Mutations in a nanobody modelled against a bacterial FAS1-like dehydratase domain-containing protein

The starting design was a 122-residue nanobody that sat across several strands and adjoining loops of its target, a bacterial FAS1-like dehydratase domain-containing protein. Every structure and binding outcome here is a prediction from a modelled interface, not a measurement.

Target sequence: MTTDYQEEERQVMANLDYDRSVVGVEVEVGHHEVTKEKIIEYAEALGETNPLYLDEEFAKGTPYGGIIAPPLFYNMFSLASGLDPKVNFGTTGFDAGQHAEFFEPVRPGDTIYATSEISSVYAKTGRTGTMVFTVRRTSYRNQNGELTTVVERRNVRRDIRK

Starting nanobody: EVQLQASGGGFVQPGGSLRLSCAASGATLSGRIVGWFRQAPGKEREFVSAIPLFPGGRHYYADSVKGRFTISRDNSKNTVYLQMNSLRAEDTATYYCAWVLDVKRPDEVDYWGQGTQVTVSS

Co-folded model of the target and the binder:
């Protein structure tokens, strides 16, 4: 049996005004050369003290064999806008957070390629009204085609129940 | 959705050559990874080759084809090629191209389109 909220949610999704053709379409949004100097500069700006990011002699003694970038180094990359699903819903919107997964470390001499896609658009309906979520997934790969980071960011459009 | 379509298969004698094409429609190939896979009747699908479409990207080959097959890209045609030389009977299979998410995990493929048949026989 469908509850009132589940049926309302289904109706919102059925009538939702957005570009369904961009969902699942991955496009390149940038590439960035990584240098040891950029890694150290970023780490210092954040107040990092881990010598893996700062001290080449220390890092050479680790399984990495050299300095690597801190996990959040991808935030330094300027990216072009990806595809826009043009969700037309509600009167307000906000960033509902992000989640990142980490794979290969980023090393000096890497070139990091970023691609972006809208992985899903969905609605949730409850006592306070309906929220429409847009999930953007950005995948970062080094020049060898190995993933380094996958970041999912959620944006919400909402219409508050009167 | 951007789709990849493999073509260029056919019949060839042992020792012969064929060139397969993998064409994308819609979005550009740039910044992505294209892989070639093959499946002989009654066998599991296996990895053949992959090309990250980045400047200076390293090309990857299965041990069974290394030195005989060459993967390449034509930037002007949004197409990846697999040049197959010194073909052997064991290369007989249906060949597929697909988007590869990570070259360390080539089996993680979301969509398998129609393949192109390669038959190596006298």
């Amino acid at each position: 049996m469908t509850t009132d909220y589940q049926e309302e949610e289904r109706q919102v999704m059925a009538n939702l005004d957005y570009d369904r053709s961009v969902v699942g379409v991955e496009v390149e949004v940038g590439h960035h050369e990584v240098t040891k100097e950029k890694i150290i500069e970023y780490a210092e700006a954040l107040g990092e003290t881990n010598p893996l990011y700062l001290d080449e002699e220390f890092a050479k003694g680790t399984p990495y064999g050299g300095i690597i970038a801190p996990p959040l180094f991808y935030n330094m990359f300027s990216l072009a806008s990806g595809l826009d699903p043009k969700v037309n819903f509600g009167t307000t919107g906000f960033d509902a957070g992000q989640h990142a997964e980490f794979f290969e470390p980023v090393r000096p001499g890497d070139t990091i390629y970023a691609t972006s896609e809208i992985s899903s658009v969905y609605a949730k309906t409850g006592r306070t009204g309906t929220m429409v979520f847009t999930v953007r997934r950005t995948s970062y790969r080094n020049q060898n085609g190995e993933l380094t980071t996958v970041v999912e960011r959620r944006n919400v459009r909402r219409d508050i129940r009167k | 959705e951007v789709q990849l379509q493999a073509s260029g298969g056919g019949f060839v004698q042992p020792g012969g050559s064929l060139r397969l094409s993998c064409a994308a429609s819609g979005a550009t190939l740039s910044g992505r990874i294209v892989g070639w896979f093959r499946q002989a009747p009654g066998k599991e699908r296996e990895f053949v080759s992959a090309i990250p479409l980045f400047p200076g990207g390293r090309h990857y080959y299965a041990d069974s084809v290394k030195g005989r097959f060459t993967i390449s890209r034509d930037n002007s045609k949004n197409t990846v090629y697999l040049q197959m030389n010194s073909l052997r009977a064991e290369d007989t299979a249906t060949y597929y191209c697909a988007w590869v998410l990570d070259v360390k995990r080539p089996d993680e493929v979301d969509y398998w389109g129609q393949g192109t048949q390669v038959t190596v026989s006298s």

Numbering runs sequentially along each chain, not by an antibody scheme. The binder's first recognition loop, CDR1, met target Glu26, Glu28 and Arg141, while CDR2 covered target Tyr113. CDR3 followed target Gly145 to Leu147 and reached Phe103 and Glu104. All mutations were in the binder, and each variant was compared with its parent, the best design up to that point.

1. Ser30Arg replaced a CDR1 serine that hydrogen-bonded to target Glu28. The variant scored below the parent and was dropped. It could not be placed reliably on the target; despite the nearby acid, arginine may have been too long for the site.

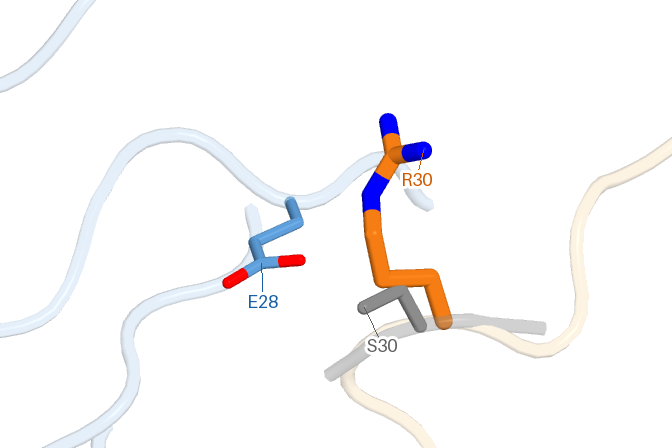
Ser30Arg overlaid on the parent's pose near target Glu28, with the old side chain gray, the new one orange and target residues blue. In every panel, a dashed line is a polar contact in that particular model; the discussion ignores those that don't recur across predictions.

2. Asp102Phe changed a CDR3 aspartate lying against target Glu146 and Leu147. Predicted affinity was lower, so the aspartate stayed. No dependable binding geometry emerged, perhaps because the ring needed more room than this position offered.

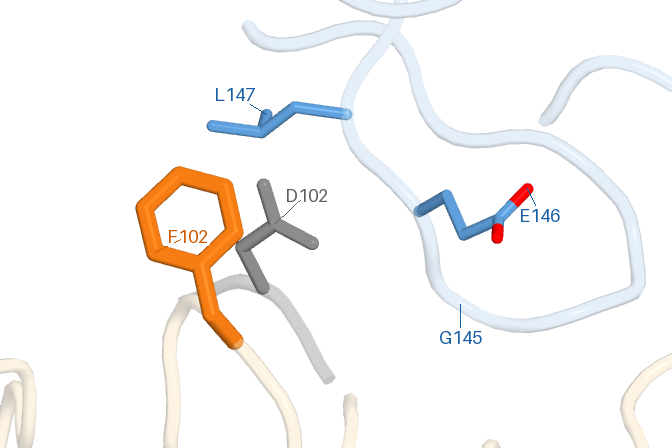
Asp102Phe overlaid on the parent's pose, with target Gly145, Glu146 and Leu147.

3. Phe54Leu and Arg58Met came together in CDR2. Phe54 had rested on target Tyr113, Arg141 and Gln143, while Arg58 grazed Gln143 and Asn144. The pair was predicted to be harmful and was discarded. The new contacts were uncertain, and this variant could not separate the two effects.

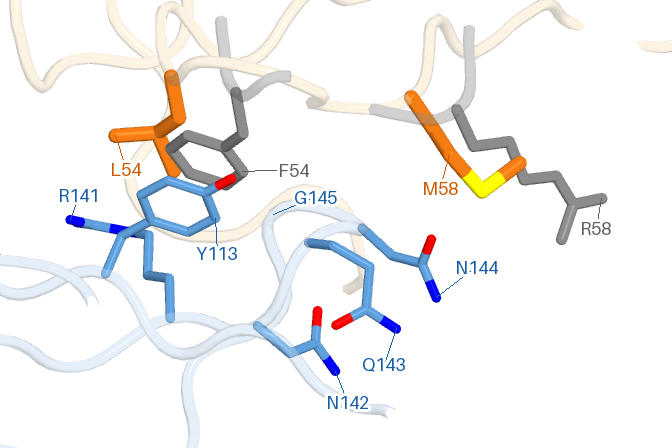
Phe54Leu and Arg58Met, with target Tyr113 and Arg141 through Gly145.

4. Ile33Pro altered a CDR1 residue in contact with target Arg141 and Gly145. The modelled interaction got stronger, and this variant became the parent. Proline kept both contacts, binder Arg58 settled against target Asn144, and binder Arg32 came near the like-charged target Arg141. Proline restricts the backbone, so it may have favored a loop shape suited to the site.

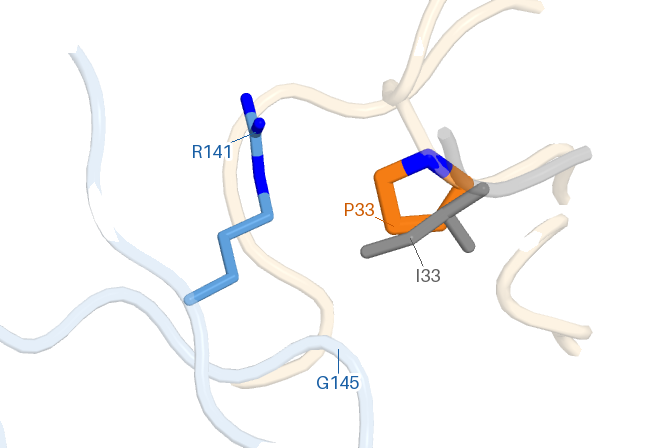
Ile33Pro, with target Arg141 and Gly145.

5. Asp102Glu lengthened a side chain that touched target Glu146 and Leu147 and now also hydrogen-bonded to the Leu147 backbone. The result was a predicted loss, and the parent stood. The variant's placement was unresolved. Since the charge was unchanged, aspartate's short reach probably mattered, consistent with the phenylalanine result.

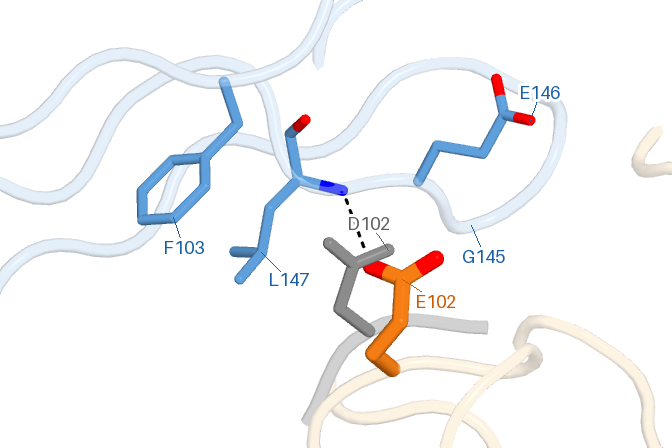
Asp102Glu, with target Phe103, Gly145, Glu146 and Leu147.

6. Pro55Gly was paired with Val103Asn. Pro55 had leaned on target Tyr113 and hydrogen-bonded to it through its own backbone, while Val103 lay against target Gly145 and Glu146. The variant scored far below the parent and was set aside. No reliable complex was obtained. Glycine may have loosened CDR2, or polar asparagine may have disturbed the fit of CDR3.

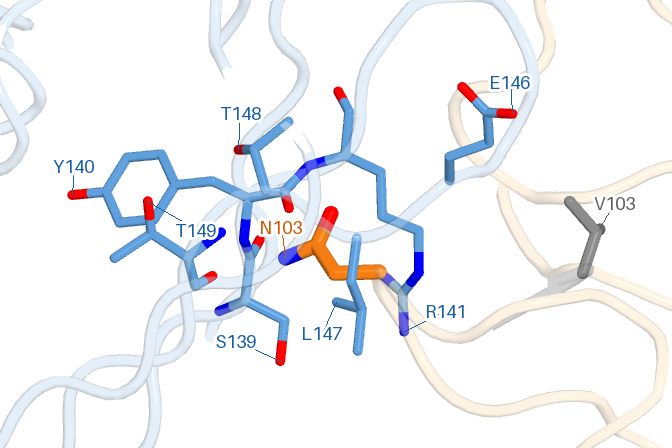
Val103Asn overlaid on the parent's pose, with target Ser139 through Arg141 and Glu146 through Thr149.

7. Ser30Asp and Gly31Glu put two acids into CDR1. In this parent, Ser30 only brushed target Glu26, and Gly31 made marginal contact with target Thr115 and Arg141. Predicted affinity was much lower, and neither mutation was kept. The binding geometry was uncertain, but repulsion from target Glu26 and Glu28 was a plausible cause.

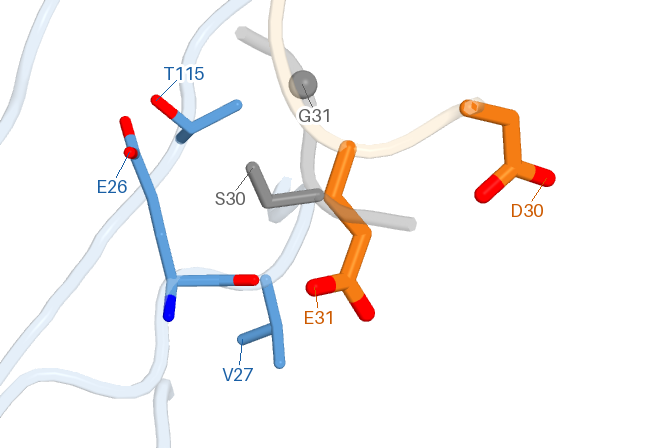
Ser30Asp and Gly31Glu overlaid on the parent's pose, with target Glu26, Val27 and Thr115.

8. Phe54Leu, this time alone, replaced a ring that now touched target Glu28 and Tyr113. It was predicted to be harmless but offered no gain, so the parent remained. Leucine held Tyr113 and lost Glu28, suggesting that a nonaromatic hydrophobic group sufficed. This cast suspicion on Arg58Met in variant 3, although the parents differed.

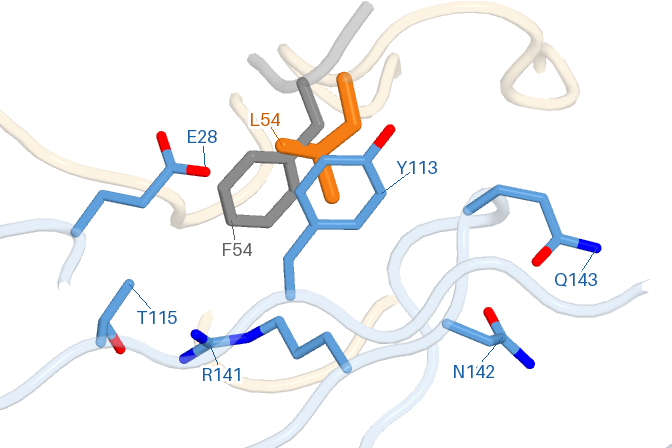
Phe54Leu, with target Glu28, Tyr113, Thr115 and Arg141 through Gln143.

9. Pro55Tyr and Arg105Tyr replaced the proline on target Tyr113 and the CDR3 arginine resting on target Phe103. The modelled interaction got much weaker, and both were dropped. The new contacts could not be assigned. Both variants lacking Pro55 had fared very poorly, hinting that it shaped CDR2, but each carried a second mutation.

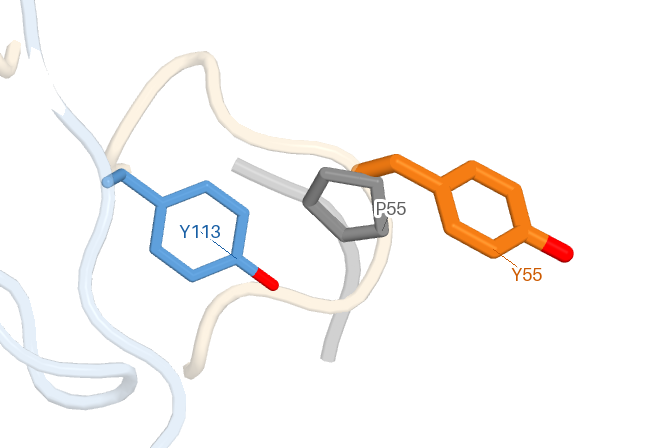
Pro55Tyr, with target Tyr113.

10. Leu101Arg changed a CDR3 residue that touched target Leu147 and hydrogen-bonded through its backbone to target Arg141. It was predicted to be helpful and was carried forward. Arginine kept the hydrogen bond, lost the Leu147 contact and approached the like-charged target Arg137. These contacts did not explain the gain.

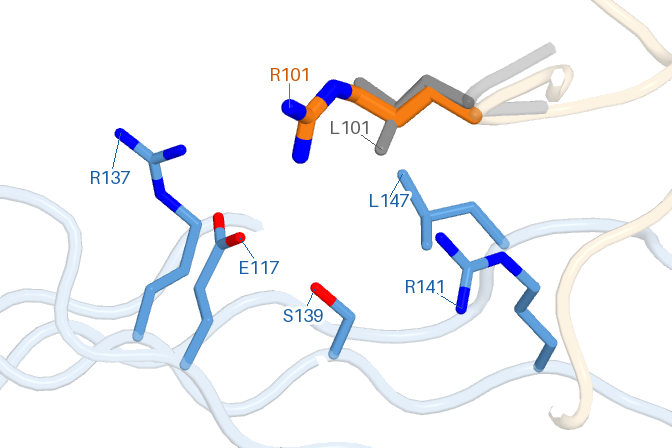
Leu101Arg, with target Glu117, Arg137, Ser139, Arg141 and Leu147.

11. Arg58Lys exchanged a residue that lay against target Asn144 and hydrogen-bonded to it through the binder backbone. The variant scored about level with the parent and was not adopted. Lysine preserved both interactions, probably because it is also long and basic. Elsewhere, binder Arg32 came close to target Arg137.

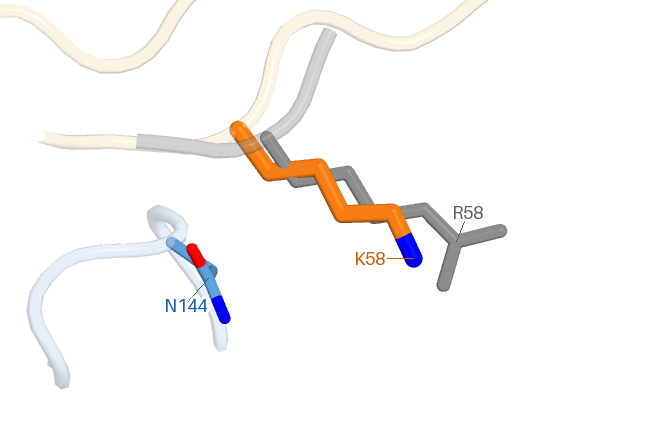
Arg58Lys, with target Asn144.

12. Arg58Thr and Arg101Lys altered the residue on target Asn144 and the one bonded to target Arg141 near Arg137. A large predicted loss followed, and both arginines stayed. The model gave no trustworthy placement. Short, branched threonine may have fitted Asn144 poorly, but lysine at 101 could equally have been responsible.

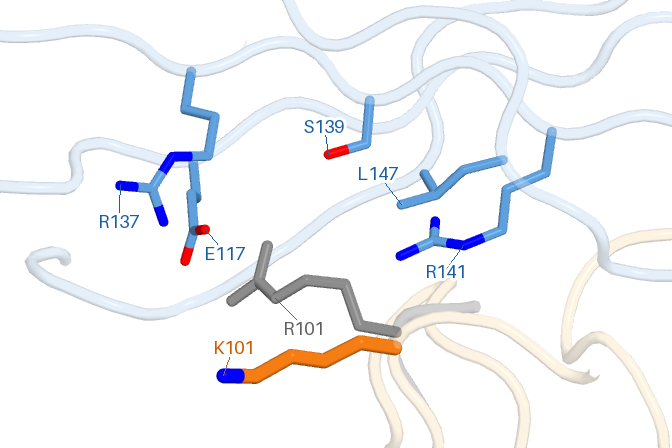
Arg101Lys, with target Glu117, Arg137, Ser139, Arg141 and Leu147.

13. Leu29Phe in CDR1 and Leu53Pro in CDR2 replaced two leucines with no persistent target contact. Predicted affinity was higher, and both passed into the new parent. Neither new residue touched the target consistently either. An indirect effect on loop shape was possible, though neither mutation could be credited alone.

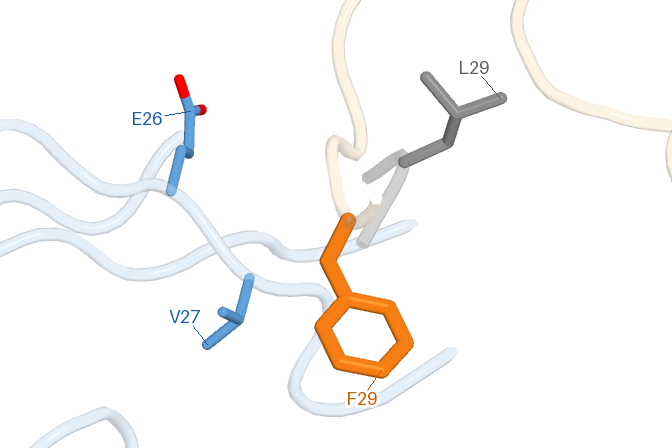
Leu29Phe with the earlier binder overlaid on the variant's pose, showing target Glu26 and Val27.

14. Gly31Ile added a side chain where glycine had only skimmed target Thr115 and Arg141. The variant scored above the parent and replaced it. Isoleucine nestled against target Glu26, Val27 and Thr115, probably filling unused space. Binder Tyr60 gained a hydrogen bond to target Glu146. Meanwhile, binder Pro33 lost contact with target Arg141, and binder Arg32 and Lys104 lost salt bridges to target Glu117 and Glu104, respectively.

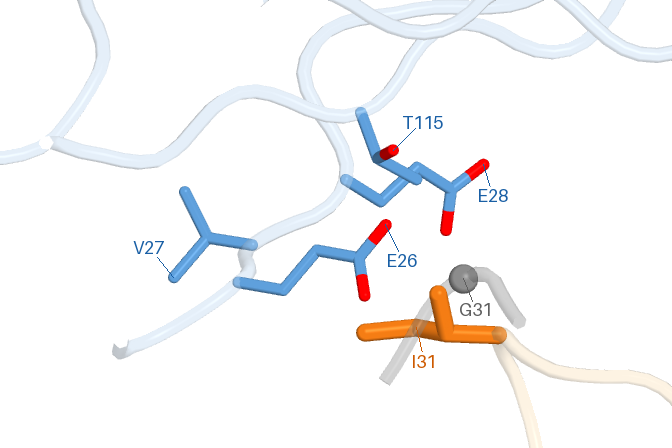
Gly31Ile, with target Glu26, Val27, Glu28 and Thr115.

15. Arg32Asn replaced a CDR1 arginine that formed a salt bridge with target Glu26 while sitting near target Arg141. The modelled interaction got weaker, so arginine was retained. Asparagine hardly reached either residue, and binder Pro33 lost contact with target Gly145. These losses apparently outweighed both relief from charge repulsion and a new salt bridge between binder Arg101 and target Glu117.

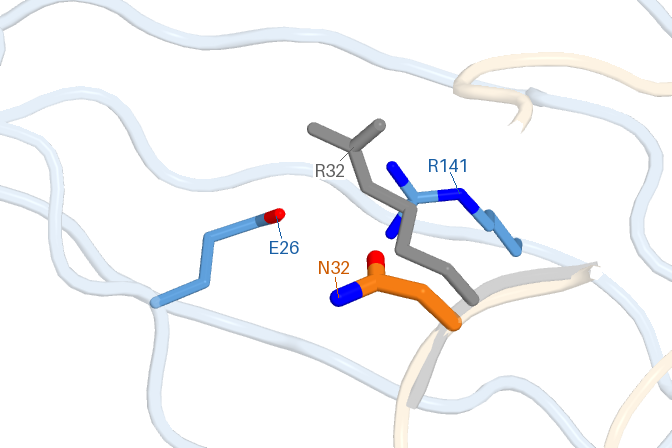
Arg32Asn, with target Glu26 and Arg141.

16. Val109Ala trimmed a CDR3 residue that had no lasting contact with the target. Predicted affinity was essentially unchanged, and the parent was kept. Alanine likewise stayed off the interface, which probably explained the tolerance, although binder Lys104 lost its salt bridge to target Glu146.

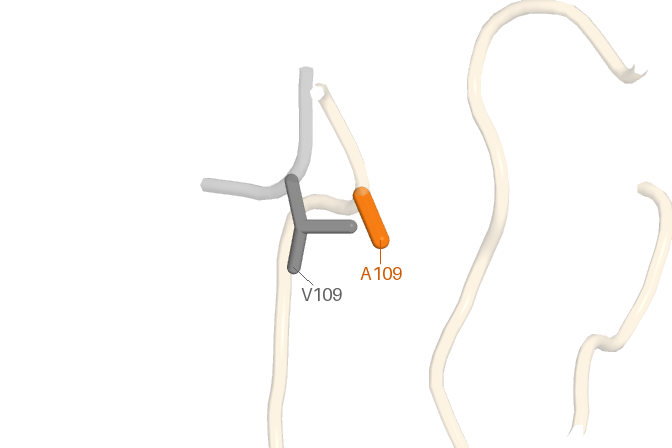
Val109Ala, with no target residue near enough to be drawn.

The best design was variant 14, carrying Leu29Phe, Gly31Ile, Ile33Pro, Leu53Pro and Leu101Arg. Its predicted affinity was far higher than that of the starting design, and its interface was modelled with confidence.

Final nanobody: EVQLQASGGGFVQPGGSLRLSCAASGATFSIRPVGWFRQAPGKEREFVSAIPPFPGGRHYYADSVKGRFTISRDNSKNTVYLQMNSLRAEDTATYYCAWVRDVKRPDEVDYWGQGTQVTVSS

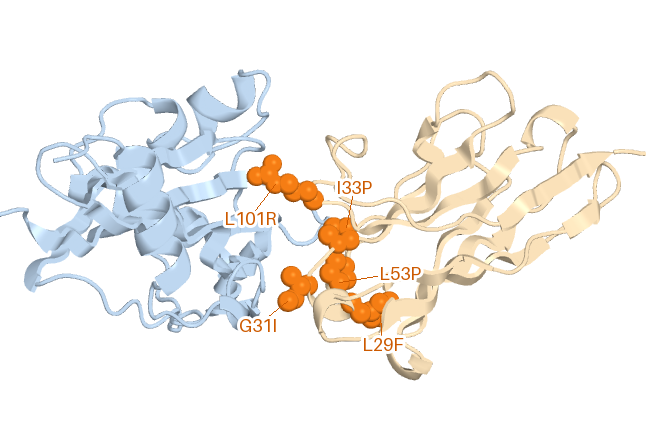
The whole final complex, with the target pale blue, the binder pale orange and side chains that differ from the start as orange spheres.

Overall, the predictions favored a binder that gripped the target segment from Arg141 to Leu147. Binder Pro52, Arg58 and Tyr60 surrounded target Asn144, and Pro33 met Gly145. In CDR3, Arg101, Asp102 and Val103 made hydrogen bonds involving backbone atoms to target Arg141, Leu147 and Gly145, respectively. Binder Lys104 paired with target Glu146, and Arg105 rested on target Phe103.

The favored binder side chains were a hydrophobic one at 31 against target Val27 and Thr115, arginine at 32 to reach target Glu26, proline at 33, arginine over leucine at 101 and the short aspartate at 102. Phenylalanine or leucine served at 54 against target Tyr113, and arginine or lysine at 58, while Phe29 and Pro53 were supported only as a pair. The predictions argued against arginine at 30, acids at 30 and 31 together, asparagine at 32 and larger residues at 102. Replacing Pro55, Val103 or Arg105, removing the charge at 58 or putting lysine at 101 also looked risky, though that evidence came only from double mutants.